# A helical minibinder against an IrrE-like protein

A lone tryptophan sits among the leucines, isoleucines and glutamates of a largely helical site on the target, an IrrE N-terminal-like domain-containing protein from Eubacteriales. A 63-residue minibinder lays two helices across this surface.

Target sequence: MRDNPIQEKCVLAHEIGHILFPPRPGHARYHSRGFHDLEFNERSTTKATVAQDERLAQDWAITVLMSNVEFNRIMEQEEKMSIPKIAEYFEVEQSFVKDRIAYYRRKEEAAGRKVLRWRDLIKKV

Starting binder sequence: MSEEIRRLRRILRFLRKLYRILEDNLENGPISPERRRQYENIMRRLEDLIRYYERRVARLEAQ

Here is the predicted structure of the unmutated complex.
């Protein structure tokens, strides 16, 4: 914990993401009493809502740690890098690199560009 | 020794960047007392980490 500054950086970035993008209270179910003025913001407890909140926090963290400019350059360069080498370059945990690649693929698909496979983006170790 | 110092300085630069992001968000609009407490709590943790690694770098540089 204290002896791993790369891990501490990653954990803190994720925790900050949760603070910046807290669970949205508008997705909480209302109590069934029938009065709107009796209902408070209630946090949704469904697994899908929890997974969405985790993804939002992580997406912020990975894009702060691995900028679009630098990460897109690495994904688009002809000579591919392995996940360990990318993690070394950005000084982040390998799991964060995997999440960052998934984020890149989602953005490319949302923009209407080709859906890229992992083998097209990284060098296998 | 100098590789460890360089690595710690890179980590410090990023921790300071995170602190500035939180500080900017705290200043940019009305924030509920609960959210202000959340910001202040993690900013305190960041400050403690920054000071810890600053002291560690200073000790390594003195050797």
């Amino acid at each position: 914990m204290r002896d791993n500054p790369i891990q501490e950086k990653c954990v803190l970035a994720h925790e900050i993401g949760h603070i910046l993008f807290p669970p949205r209270p508008g997705h909480a179910r209302y109590h069934s009493r029938g009065f709107h003025d009796l209902e408070f913001n209630e946090r949704s407890t469904t697994k899908a809502t929890v997974a969405q909140d985790e993804r939002l926090a992580q997406d912020w963290a990975i894009t702060v740690l691995m900028s679009n400019v630098e990460f897109n350059r690495i994904m688009e360069q002809e000579e591919k890098m392995s996940i360990p080498k990318i993690a070394e370059y950005f000084e982040v945990e390998q799991s964060f690199v995997k999440d960052r690649i998934a984020y890149y693929r989602r953005k490319e698909e949302a923009a209407g560009r080709k859906v890229l496979r992992w083998r097209d983006l990284i060098k296998k170790v | 020794m100098s590789e460890e110092i360089r690595r710690l300085r890179r980590i410090l630069r990023f921790l300071r960047k995170l602190y500035r992001i939180l500080e900017d968000n705290l200043e940019n609009g009305p924030i509920s007392p609960e959210r202000r407490r959340q910001y202040e709590n993690i900013m305190r943790r960041l400050e403690d980490l920054i000071r810890y690694y600053e002291r560690r770098v200073a000790r390594l540089e003195a050797q």

Every structure and outcome described here comes from prediction, and none has been measured.

On the binder's first helix, Phe14, Leu18 and Ile21 cover a patch that includes target Ile16, Trp60, Val64 and Leu65. The second helix runs along the target from Pro22 back to Arg2. Each design below makes one substitution in the current lead, the best binder so far, which at the outset is the starting sequence.

1. The first design changes binder asparagine 25, which rests against target Leu20, to serine. It ranks worse than the current lead. No reliable pose emerges, so its contacts are unknown, but serine may be too short to cover the leucine.

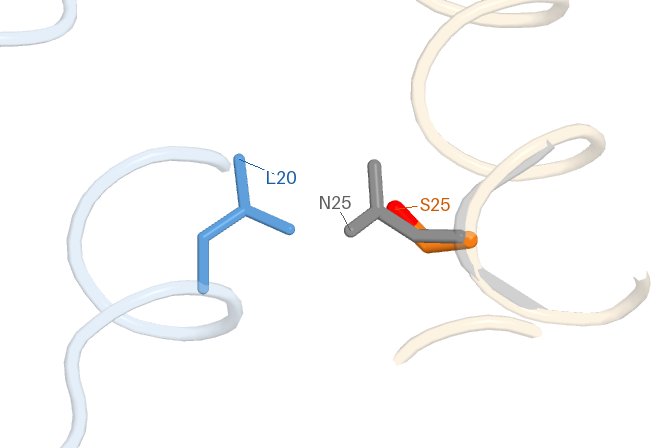
Asparagine 25 (gray) to serine (orange), overlaid on the earlier pose, with target Leu20 in blue. Throughout, dashed lines are the polar contacts of just the one model drawn; the discussion ignores those that don't recur across predictions.

2. Arginine 45, on the binder's second helix, forms a salt bridge with target Glu15. Its substitution to alanine is computed to be unfavorable. The binder cannot be placed with confidence, plausibly because a methyl group offers neither the reach nor the charge to pair with glutamate.

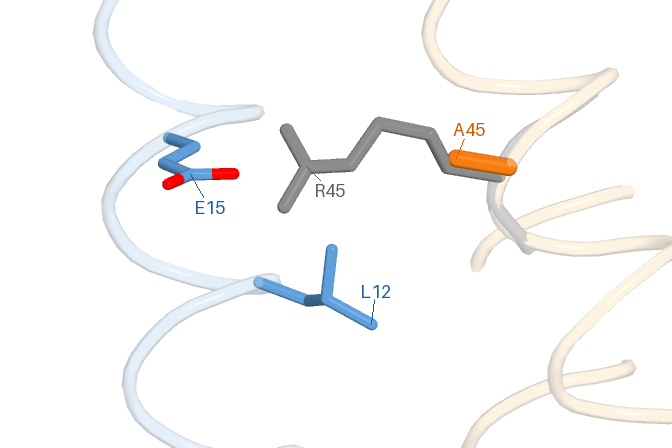
Arginine 45 to alanine, overlaid near target Leu12 and Glu15.

3. Changing arginine 45 to asparagine puts a small amide in place of the partner of target Glu15. This design ranks worse, and its pose is uncertain. Asparagine can donate hydrogen bonds, but it is probably too short and, being neutral, cannot replace an ion pair.

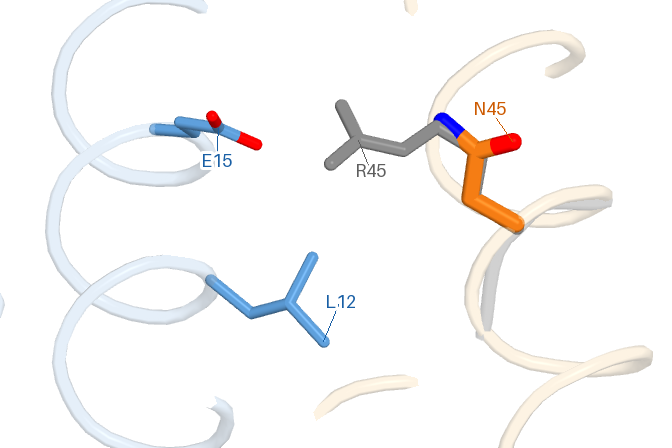
Arginine 45 to asparagine, overlaid near target Leu12 and Glu15.

4. Binder tyrosine 53 lies against target Pro5 and hydrogen bonds to target Glu8 and the backbone of Arg2. Changing it to asparagine is computed to be unfavorable. No dependable pose results. The likely loss is the ring, which both supplies a packing surface and holds the hydroxyl out toward its partners.

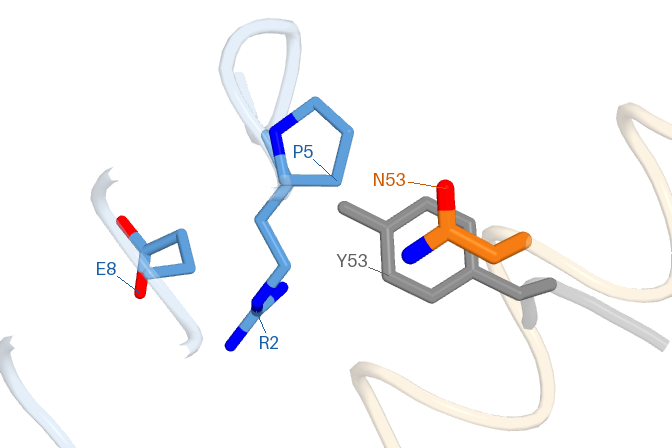
Tyrosine 53 to asparagine, with target Arg2, Pro5 and Glu8.

5. On the first helix, leucine 22, in contact with target Ile16, goes to methionine. The ranking is essentially unchanged, and leucine stays. One hydrophobic side chain may stand in for another here, though the pose is too uncertain to show how.

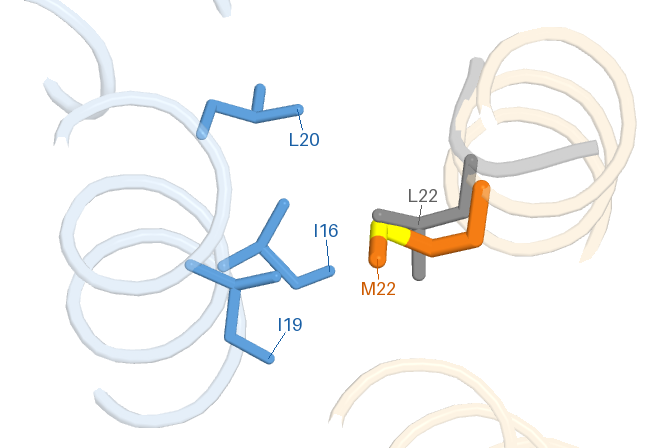
Leucine 22 to methionine, with target Ile16, Ile19 and Leu20.

6. Arginine 7 to tyrosine replaces a binder residue that only grazes target Glu91. The design ranks worse and has no well-defined pose. So faint a contact does not explain the result, although a longer-range attraction to the glutamate could be lost.

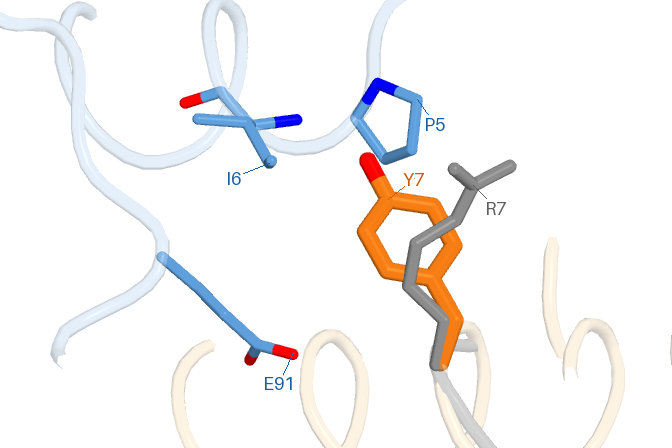
Arginine 7 to tyrosine, overlaid near target Pro5, Ile6 and Glu91.

7. Arginine 45 to isoleucine exchanges the side chain paired with target Glu15 for a branched hydrocarbon. The substitution is computed to be unfavorable, with the binder's placement unresolved. Nonpolar bulk apparently does not make up for the missing charge beside a carboxylate.

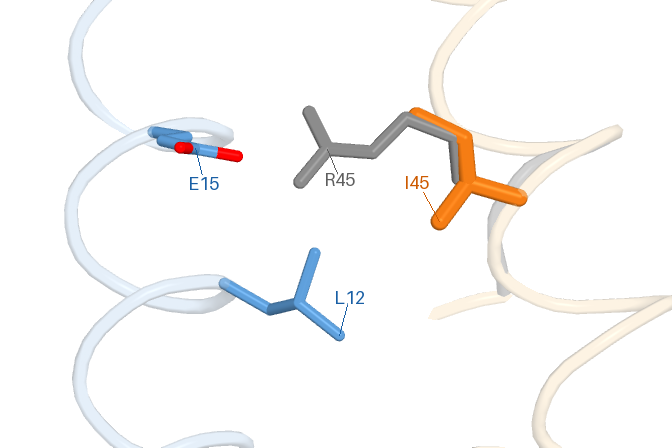
Arginine 45 to isoleucine, overlaid near target Leu12 and Glu15.

8. Binder tyrosine 52, which brushes target Arg2, is changed to phenylalanine. The design ranks about level with the current lead and is not kept. Phe52 makes no lasting contact with the target, suggesting that the hydroxyl and its marginal contact contribute little.

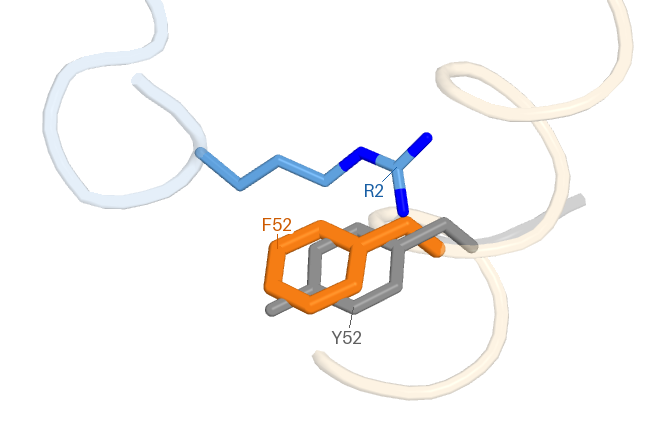
Tyrosine 52 to phenylalanine, with target Arg2.

9. Isoleucine 21 to glutamate puts a charge where the binder leans on target Trp60. The ranking holds roughly steady, and isoleucine is retained. Glu21 finds no stable partner, and the pose shifts. Binder Arg10 trades its salt bridge with target Glu91 for one with Glu70, binder Arg7 meets target Tyr89, and binder Arg45 gains a salt bridge to target Glu8. Meanwhile, binder Ile11 and Phe14 lose target Pro5 and Lys9, respectively. These gains and losses may cancel.

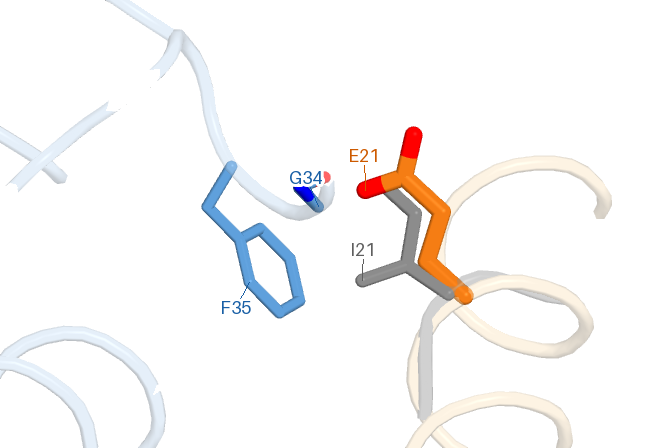
Isoleucine 21 to glutamate, with the old binder overlaid on the new pose near target Gly34 and Phe35.

10. Arginine 45 to glutamine offers target Glu15 a fairly long, neutral amide in place of its salt bridge partner. The result ranks worse and yields no trustworthy pose. Since glutamine outreaches asparagine and still fares poorly, hydrogen bonding without positive charge seems insufficient.

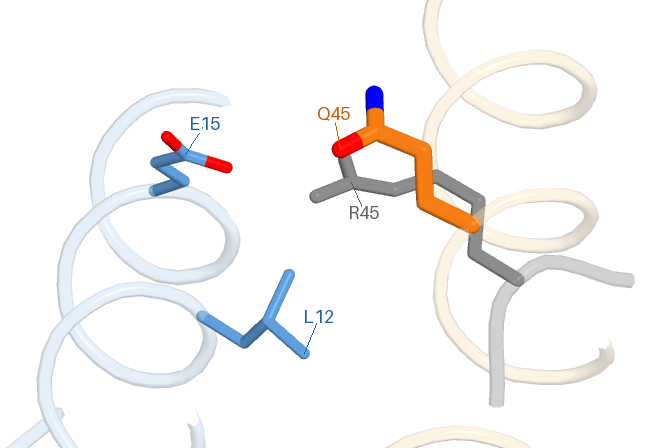
Arginine 45 to glutamine, with target Leu12 and Glu15.

11. Binder arginine 51, which has no persistent contact with the target, goes to alanine. The substitution is computed to be neutral and is set aside. Ala51 is equally uninvolved. Binder Arg45 adds a salt bridge with target Glu8 and packing against target Leu12, without evident benefit.

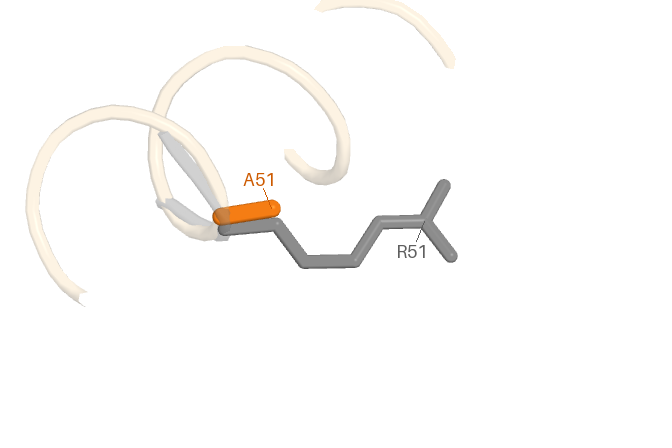
Arginine 51 to alanine, overlaid on the new pose, with no target residue near enough to draw.

12. Arginine 10, salt-bridged from the first helix to target Glu91, is changed to histidine. The design ranks about the same, so the current lead stands. Its contacts cannot be assigned reliably. Histidine is shorter and mostly uncharged, which suggests that this ion pair is dispensable.

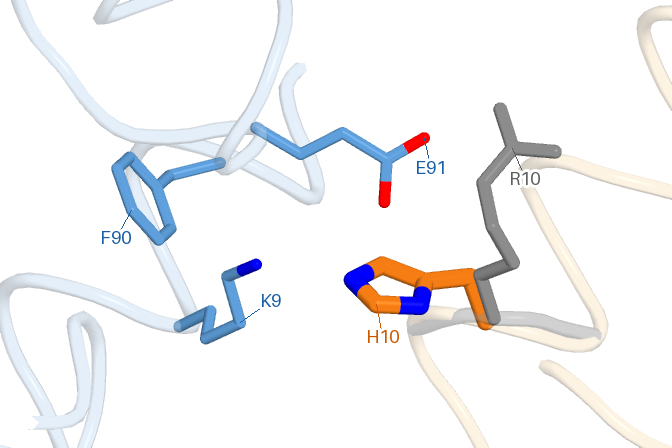
Arginine 10 to histidine, overlaid near target Lys9, Phe90 and Glu91.

13. Binder isoleucine 42 nestles among target Leu12, Glu15, Ile16 and Ile19. Its substitution to glutamine is computed to be unfavorable, and no convincing pose remains. An amide in this mostly hydrocarbon setting would probably shed water without gaining enough hydrogen bonds in return.

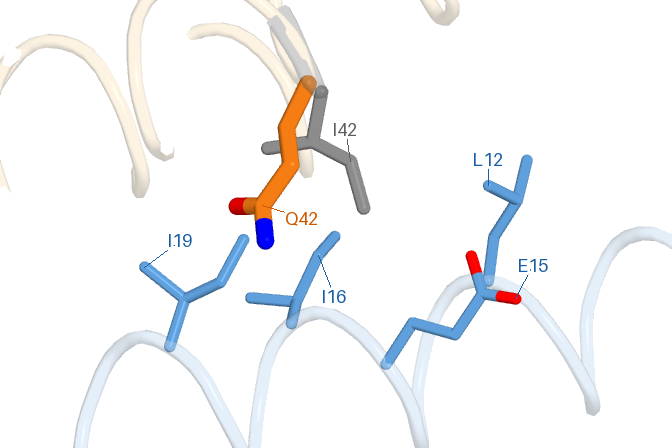
Isoleucine 42 to glutamine, overlaid near target Leu12, Glu15, Ile16 and Ile19.

14. Arginine 35 to glutamine alters a binder residue that hydrogen bonds to the backbone of target Ile19 and lies against target Pro22. The design ranks better and becomes the current lead. Gln35 only skims those two residues, while binder Arg45 gains packing against target Leu12. The contacts do not clearly explain the improvement, though a long, flexible arginine may cost more to hold in place than it returns.

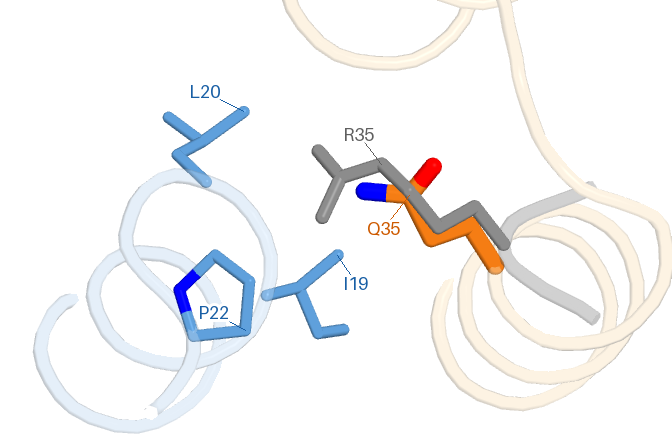
Arginine 35 to glutamine, with target Ile19, Leu20 and Pro22.

15. With Gln35 carried forward, binder arginine 45 both touches target Leu12 and pairs with target Glu15. Changing it to methionine is computed to be strongly unfavorable, leaving the pose undetermined. Methionine mimics arginine's flexible stem, so the missing charged tip is the likeliest cause, as with the other neutral replacements here.

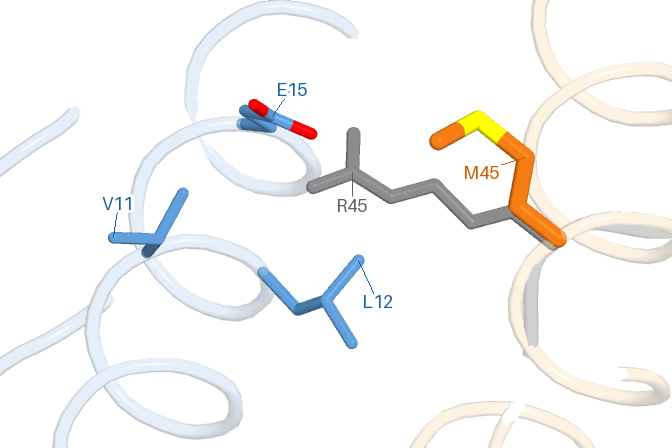
Arginine 45 to methionine, overlaid near target Val11, Leu12 and Glu15.

16. Leucine 18, packed from the first helix against target Ile16, goes to arginine. This design ranks far worse than the current lead. No secure placement is found, presumably because a large charged group is hard to accommodate in the nonpolar patch around target Ile16, Trp60 and Val64.

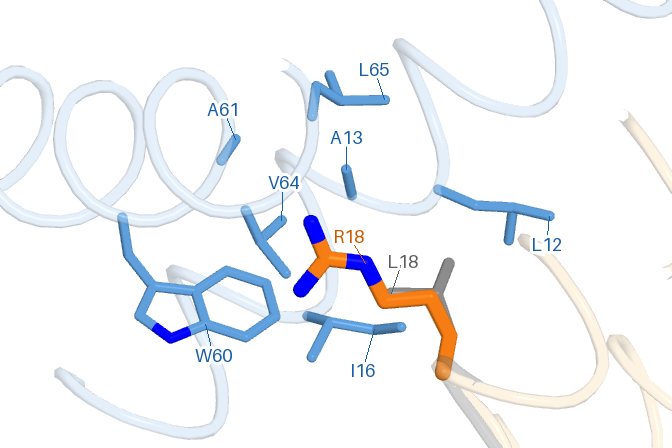
Leucine 18 to arginine, overlaid near target residues including Ile16, Trp60 and Val64.

17. Leucine 15 to tyrosine enlarges a binder side chain that barely reaches target Lys9 and Leu12. The design ranks far better and takes over as the current lead. Tyr15 packs against target Glu8, Lys9 and Leu12, and hydrogen bonds to Glu8 and the Lys9 backbone. The pose shifts, with binder Tyr53 settling against target Glu8 and binder Arg45 leaving target Leu12. The ring probably fills underused space while its hydroxyl anchors it to polar groups.

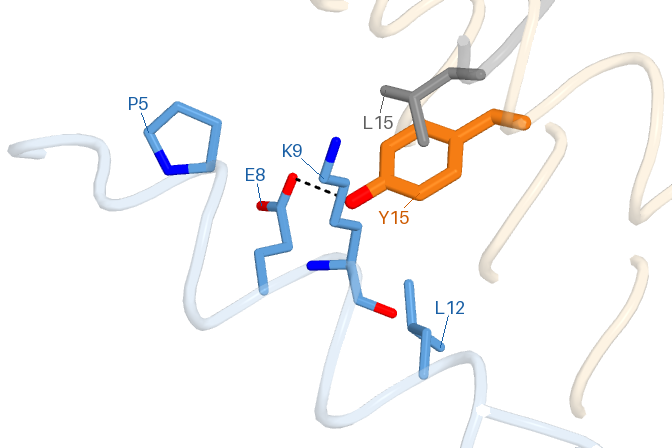
Leucine 15 to tyrosine, with target Pro5, Glu8, Lys9 and Leu12.

18. In the binder carrying Tyr15 and Gln35, lysine 17 makes glancing contact with target Val64. Its substitution to glutamate is computed to be neutral and is not adopted. Glu17 has no steady partner on the target, so the reversed charge probably faces solvent.

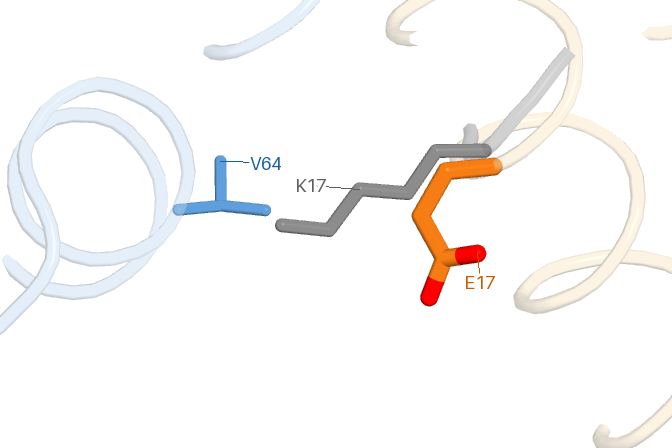
Lysine 17 to glutamate, with target Val64.

19. Arginine 6 to glutamine removes a charge from a binder position with no consistent target contact. The ranking hardly moves, and the current lead is retained. Gln6 also stays clear of the target, which likely accounts for the indifference.

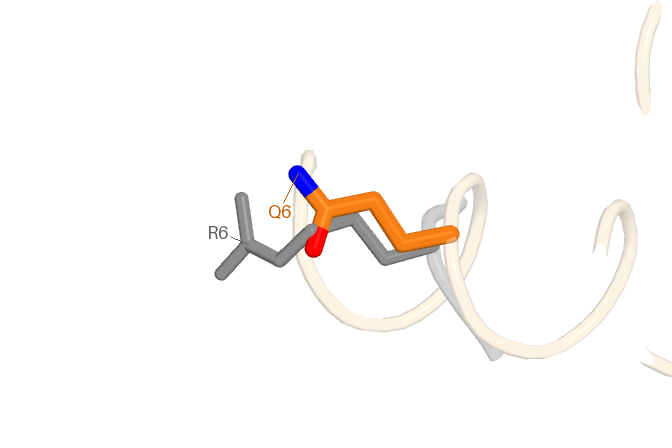
Arginine 6 to glutamine, with no target residue near enough to draw.

The best binder overall is design 17, which combines arginine 35 to glutamine with leucine 15 to tyrosine. It ranks far better than the starting sequence, and its interface is predicted with confidence.

Final binder sequence: MSEEIRRLRRILRFYRKLYRILEDNLENGPISPEQRRQYENIMRRLEDLIRYYERRVARLEAQ

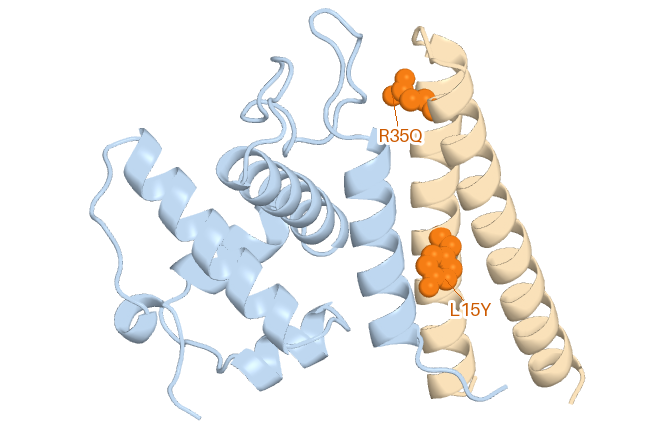
The final complex, with the target pale blue, the binder pale orange and the substituted Tyr15 and Gln35 as orange spheres.

The predictions favor a hydrophobic center with a few well-placed polar groups around it. Binder Leu18 covers target Ile16, Trp60 and Val64, while binder Ile42 covers target Leu12, Ile16 and Ile19. Both positions appear to need nonpolar side chains, and binder Phe14 and Tyr39, which are not varied, extend the packing. Tyrosines at binder positions 15 and 53 suit target Glu8, each combining ring contact with a hydrogen bond. Opposite target Glu15, position 45 favors arginine over every neutral replacement tried, whereas position 35 does better with glutamine than with arginine.

The predictions argue against a charge like arginine's at binder position 18, an amide at 42, a short polar residue at 53 or a neutral one at 45. They also disfavor serine at 25 and tyrosine at 7, for less evident reasons. Binder positions 6, 17, 51 and 52 contact the target little and accept the substitutions tried. Positions 10, 21 and 22 hold their rank too, but with a shifted or uncertain pose, so their original side chains remain the safer choice.